# A helical minibinder against Modifier of suppressor tRNAs

The surface this binder covers on Modifier of suppressor tRNAs, a Kanagawavirus protein, spans several strands, their loops and a neighboring helix. It mixes exposed aromatic rings with acidic side chains.

Target sequence: MTKLFPDDIANLRLLGYLVSNKEGQTYVENDKYVIEEDFEQWHLYIIHENSYEFLDAFTSVYNAVDYIKDVLE

Starting binder sequence: GLRLTPEDRELAPVAAVRAELSAEFNRALARTFELRAEEAENGPTPAIEAEIAELYAFKRERFDLMLDLDRANPGLADLGRRVTKAAVRRARQ

Predicted starting complex, target first:
């Protein structure tokens, strides 16, 4: 699901993410990761000094958050 | 450590193709960031915006191909996740 309802936004903020909308795309991010709505999925990037690195994409933003917890952290 | 099943090992050629697609996506992403930095310094131009649009289409094509591979090969995405996790753990040693 690529749309975020108010409850989703509140949950993500409680988990420590900034949720924003830029140029029609929703971003869910912290100081290490960006989860971006693009191509009808949630794309997960790692933040580097001058760029992002694409890791994978998910049908739910919560799957991206779980990937961070289970794979990356 | 990482334990590979016989099914995992049969996926290796497809996993290599998926990894190359991801690398192509990442190269286009990095180029997009370079162009956005140029725009921030010197302002947008039609040439820069055209290249960014071409890179976006290129990224979409690579992404769609990766998604096609995942759909056609059950277990491919899970294998990728396990490989990445092992690599992350190894890098922390």
């Amino acid at each position: 699901m690529t749309k975020l309802f108010p409850d989703d936004i509140a949950n993500l903020r409680l988990l420590g993410y900034l949720v924003s909308n830029k140029e029609g795309q929703t971003y869910v991010e912290n100081d290490k990761y960006v989860i971006e709505e693009d191509f009808e999925q949630w794309h997960l990037y790692i933040i580097h000094e001058n760029s992002y690195e694409f890791l994978d994409a998910f049908t739910s933003v919560y799957n991206a958050v779980d990937y961070i917890k289970d794979v990356l952290e | 450590g990482l334990r590979l099943t016989p099914e995992d090992r049969e996926l290796a050629p497809v996993a290599a193709v998926r990894a190359e697609l991801s690398a192509e996506f990442n190269r286009a992403l990095a180029r997009t960031f370079e162009l956005r930095a140029e725009e921030a310094e010197n302002g947008p131009t039609p040439a820069i915006e055209a290249e960014i649009a071409e890179l976006y289409a290129f990224k979409r094509e690579r992404f769609d191909l990766m998604l096609d591979l995942d759909r056609a090969n059950p277990g491919l995405a899970d294998l990728g996740r396990r490989v990445t996790k092992a690599a992350v753990r190894r890098a922390r040693q």

The binder has 93 residues. Its helices 1 and 2 lie over the target's strands and loops, while helix 3 meets the target's C-terminal helix. All structures and binding effects here are computed, not measured. Each trial edits the binder and is compared with the reference, the best design so far.

## The target's F39 region and its surroundings

Trial 1 changes the binder by Y56R, and predicted binding improves. The helix 2 tyrosine hydrogen-bonds to target D38 and rests against D38 and F39. Arginine keeps the F39 contact and forms a salt bridge with D38, probably a better match for that acid. Binder L67 also gains contact with target Q41. This design becomes the reference.

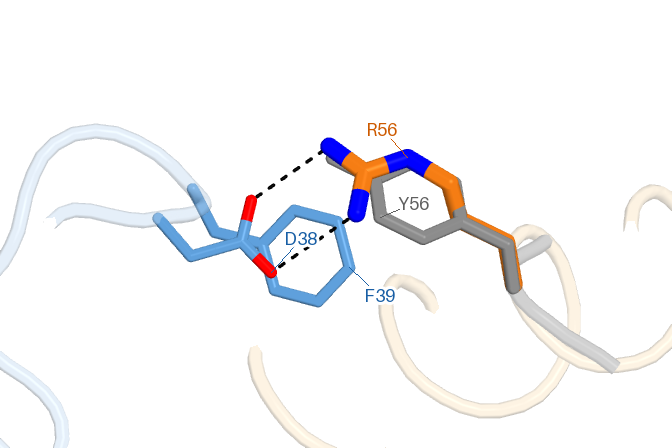
Y56R beside target D38 and F39, with the old side chain gray, the new one orange and target residues blue. In every panel, a dashed line is a polar contact in that particular model; the text follows the consensus of the predictions, so the two can differ.

Trial 2 pairs R18I with F63Y, and the forecast is much worse. In the reference, R18 on helix 1 forms a salt bridge with target D56, while F63 on helix 2 nestles among target F39, Q41, H43, F54 and A57. Isoleucine cannot pair with an acid, and tyrosine adds a hydroxyl to a closely surrounded ring. The variant cannot be placed reliably, and either edit could be responsible.

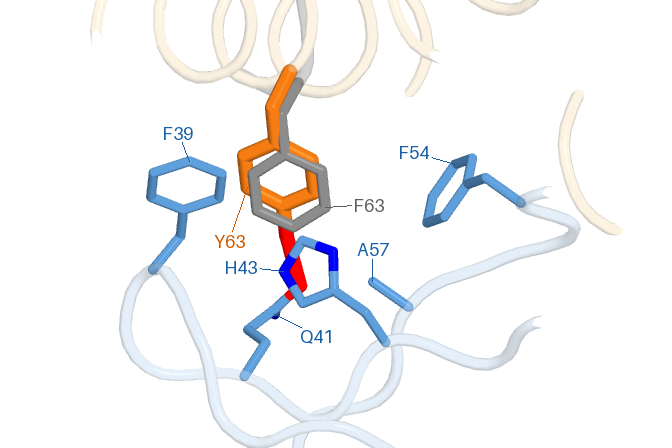
F63Y among target F39, Q41, H43, F54 and A57.

Given F63Y and K85G in trial 3, the binder is expected to bind worse. Y63 loses target F54. On helix 3, glycine gives up lysine's contact with target V71 and makes a backbone hydrogen bond to Y67. Binder R81 gains contacts, but binder L29, L67 and T84 lose theirs with target Y52, Q41 and V71, respectively. The cost may come from this broad rearrangement.

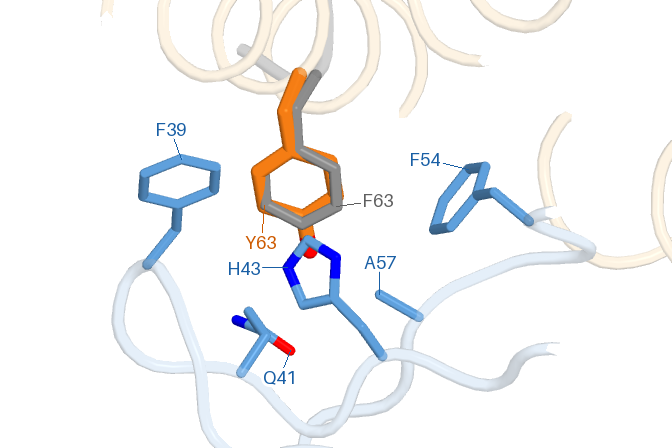
F63Y with target F39, Q41, H43, F54 and A57.

Trial 4 brings in R60Y and R81A, and predicted binding falls steeply. R60 on helix 2 lies against target F39 and pairs with E40, while R81 on helix 3 covers target Y67 and V71. The edits remove a complementary charge and a long packing side chain together. No dependable binding arrangement emerges to tell their effects apart.

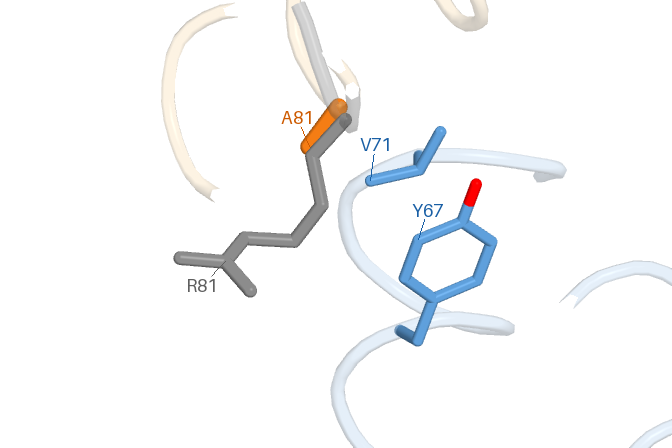
R81A beside target Y67 and V71.

The verdict on trial 5, R56K with L67F, is much weaker predicted binding. Lysine keeps the charge that binder R56 offers target D38, but has less reach and a different hydrogen-bonding geometry. Phenylalanine adds bulk where helix 2 meets target Q41. Both are plausible causes, though the modelled complex is too uncertain to show either.

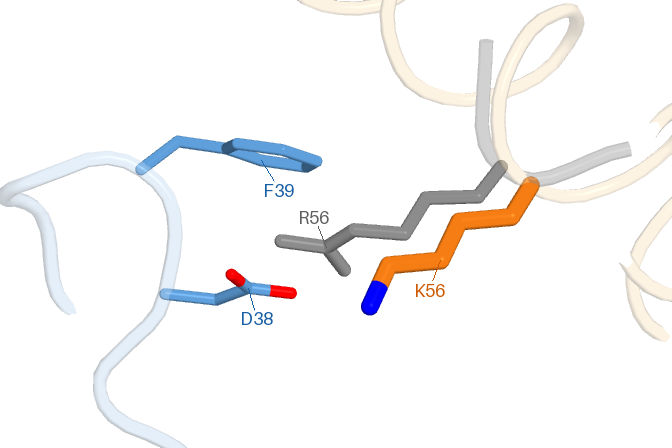
R56K beside target D38 and F39.

## The target's strands and adjoining helix

With F33L in trial 6, the binder is expected to bind less well. The phenylalanine on helix 1 spans target S51 and Y52, whereas leucine touches only Y52. The shorter, branched side chain apparently covers too little of this strand.

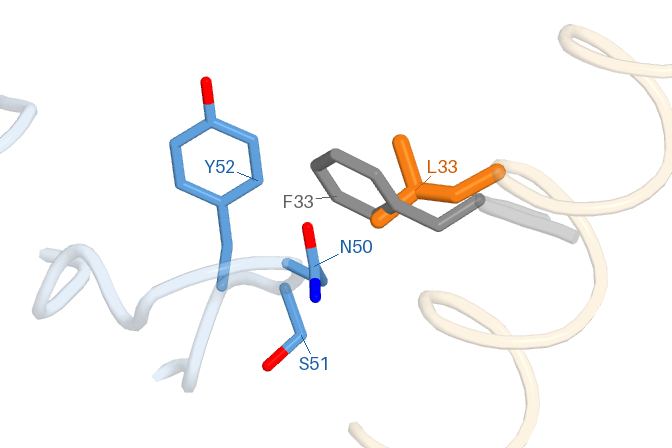
F33L near target N50, S51 and Y52.

Trial 7 introduces R56H and F63Y, and predicted binding is badly impaired. Histidine, shorter and mostly uncharged, keeps target F39 but loses the D38 salt bridge. Y63 hydrogen-bonds to target Q41 and still touches A57, yet leaves F39, H43 and F54. Binder L67 also loses Q41. The new hydrogen bond seems a poor exchange for these losses.

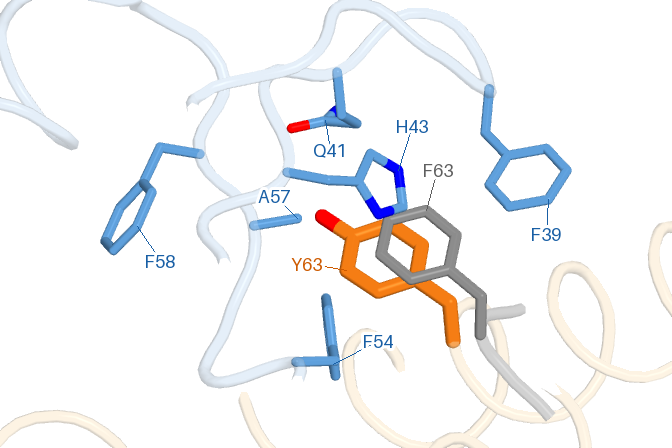
F63Y near target F39, Q41, H43, F54, A57 and F58.

For S22Y with M66Y, trial 8, the prediction is far worse. On helix 1, serine only grazes target F54, while tyrosine lies against F54 and L55. On helix 2, Y66 trades methionine's F54 contact for a hydrogen bond to target D56. Binder F33, L67 and R92 lose packing against target S51, Q41 and E73, respectively, suggesting that the added bulk shifts the whole binder.

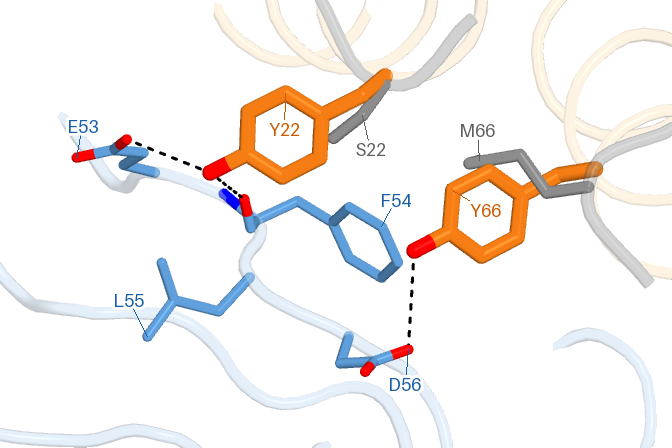
S22Y and M66Y beside target E53, F54, L55 and D56.

If helix 3 receives R81Y and R89W, as in trial 9, binding is expected to weaken greatly. Y81 keeps arginine's contacts with target Y67 and V71. W89 has no lasting partner, where arginine only brushes target E73, and binder L29 gains target F54. These small changes do not explain the drop, although removing positive charges near an acidic target may contribute.

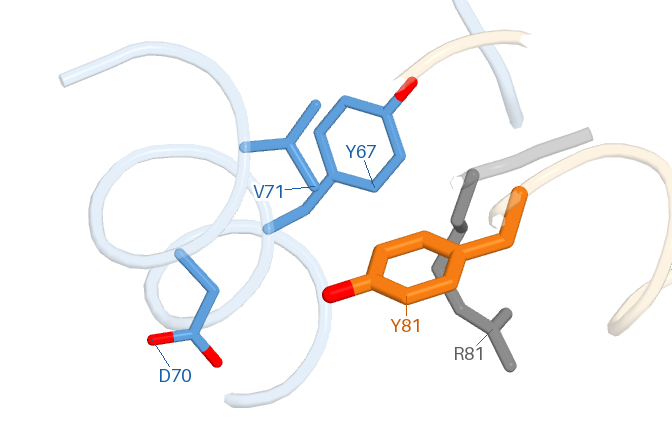
R81Y beside target Y67, D70 and V71.

Trial 10 makes the edits L29F and R56H, and a large predicted loss follows. L29 on helix 1 fits against target Y45 and Y52, where a rigid ring may crowd the interface. Histidine is again a poor stand-in for arginine opposite target D38. The binder's position is uncertain, so both explanations remain conjecture.

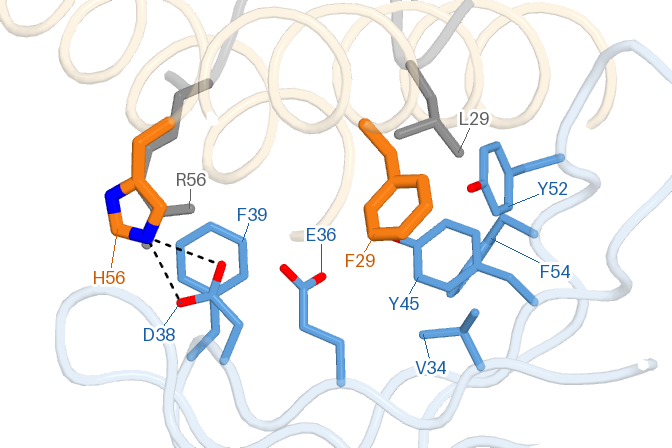
L29F and R56H near target V34, E36, D38, F39, Y45, Y52 and F54.

In a word, the prediction for F33M in trial 11 is neutral. Methionine touches both target S51 and Y52, as phenylalanine does. Read alongside F33L, this suggests that the position needs reach more than aromaticity. The reference keeps F33.

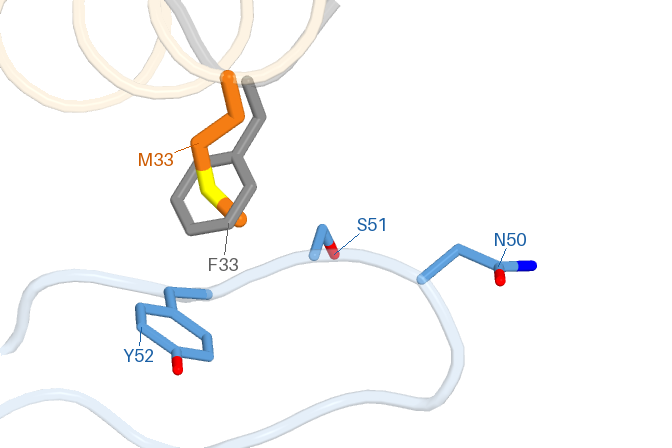
F33M near target N50, S51 and Y52.

## Around target F54, F39 and the interface rim

Given S22I and D70I in trial 12, the binder is expected to bind better. I22 turns serine's glancing contact into nonpolar packing against target F54. Position 70 on helix 2 has no steady partner before or after, but the edit removes an acid that lies near target D56 in the starting design. Either edit may help, and both enter the new reference.

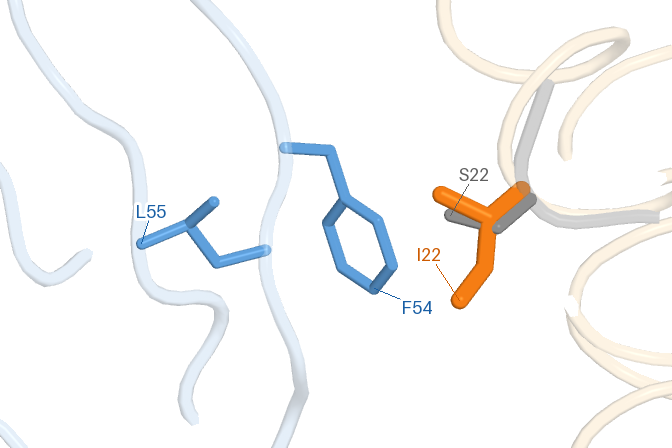
S22I beside target F54 and L55.

Trial 13 changes the binder by N26R, and predicted binding drops sharply. The asparagine on helix 1 sits against target E53 and F54 and hydrogen-bonds to the F54 backbone. With arginine, the complex cannot be modelled reliably. Despite the nearby acid, it is probably too long for this close approach to the strand.

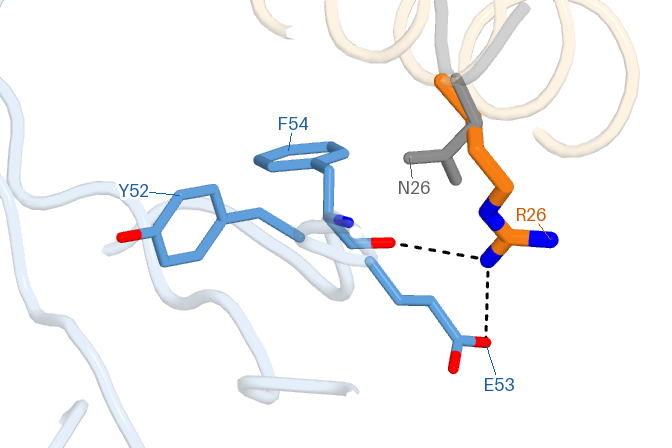
N26R beside target Y52, E53 and F54.

R60Q, trial 14, is computed to be much worse. Glutamine still touches target F39 but cannot form the salt bridge with E40, and binder F25 and K59 both lose F39. The charge pair may therefore hold the surrounding side chains against this loop.

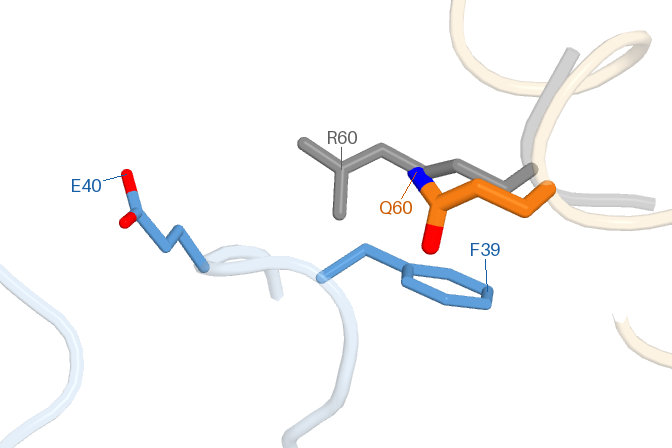
R60Q beside target F39 and E40.

With A87E in trial 15, the binder is expected to bind about as before. Neither side chain at this helix 3 position holds a contact with the target, which likely explains why an added acid is tolerated. The reference keeps A87.

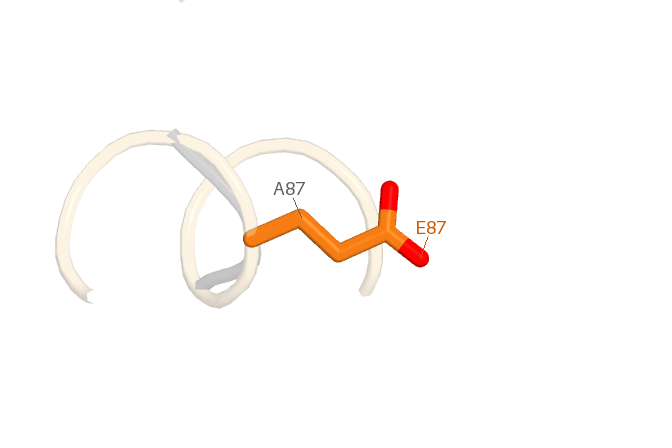
A87E, with no target residue close enough to draw.

Trial 16 makes the edit I70R, with little net effect on predicted binding. Arginine forms a salt bridge with target D56, where isoleucine has no steady contact. Binder R18 already pairs with that acid, so another partner may add little. The reference keeps I70.

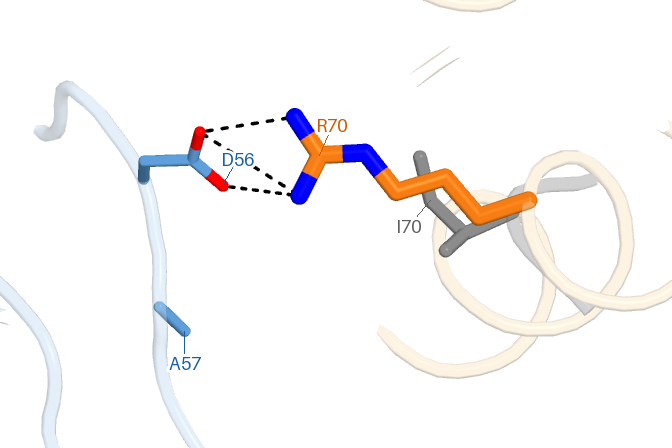
I70R near target D56 and A57.

For F25K, trial 17, the forecast is far worse. The helix 1 phenylalanine lies against target F39 and F54. Lysine keeps F54 and gains packing and a hydrogen bond with target Y45, but loses F39, as does binder K59. A flexible, charged chain seems unable to replace a ring in this aromatic cluster.

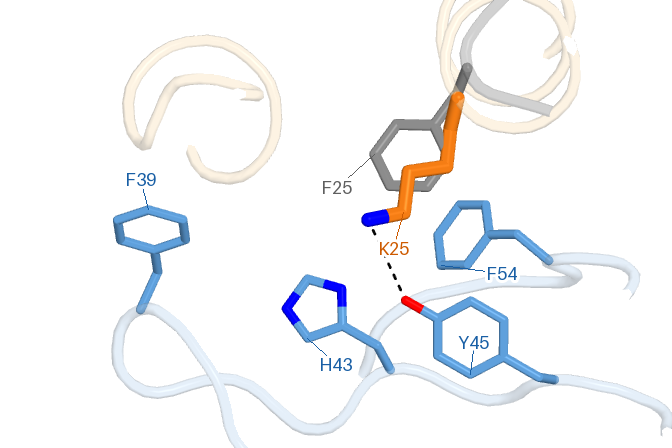
F25K among target F39, H43, Y45 and F54.

## The whole interface

The best design is the one from trial 12, carrying S22I, Y56R and D70I. It is predicted to bind far better than the start, with a confidently modelled interface.

Final binder sequence: GLRLTPEDRELAPVAAVRAELIAEFNRALARTFELRAEEAENGPTPAIEAEIAELRAFKRERFDLMLDLIRANPGLADLGRRVTKAAVRRARQ

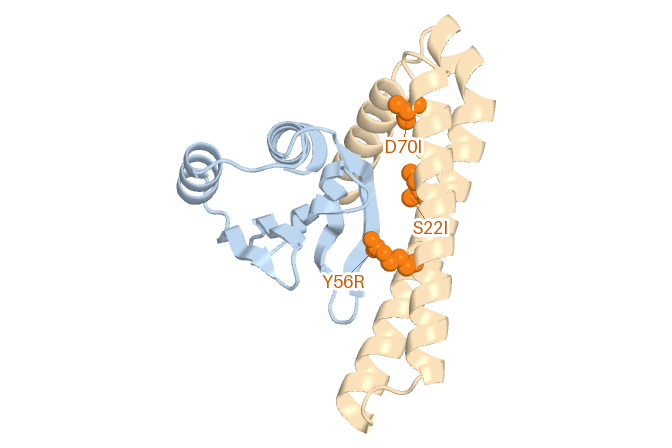
The final complex, with the target pale blue, the binder pale orange and side chains that differ from the start as orange spheres.

The predictions favor a nonpolar center over target F39 and F54, built from binder F25 and F63 with I22 and M66 alongside. They favor arginines at binder 56 and 60 for target D38 and E40, and a compact N26 for the F54 backbone. Binder 33 needs a side chain long enough to span target S51 and Y52, such as phenylalanine or methionine. Binder R18, L29 and the helix 3 contacts through R81 and K85 are best retained, although they are never tested alone. Binder positions 70 and 87 tolerate the substitutions tried.

The predictions argue against lysine at binder 25, arginine at 26, leucine at 33 and losing the charge at 60. Every combination that replaces R56 or adds tyrosine at 63 also fares worse, as does crowding target F54 with tyrosines at binder 22 and 66 together.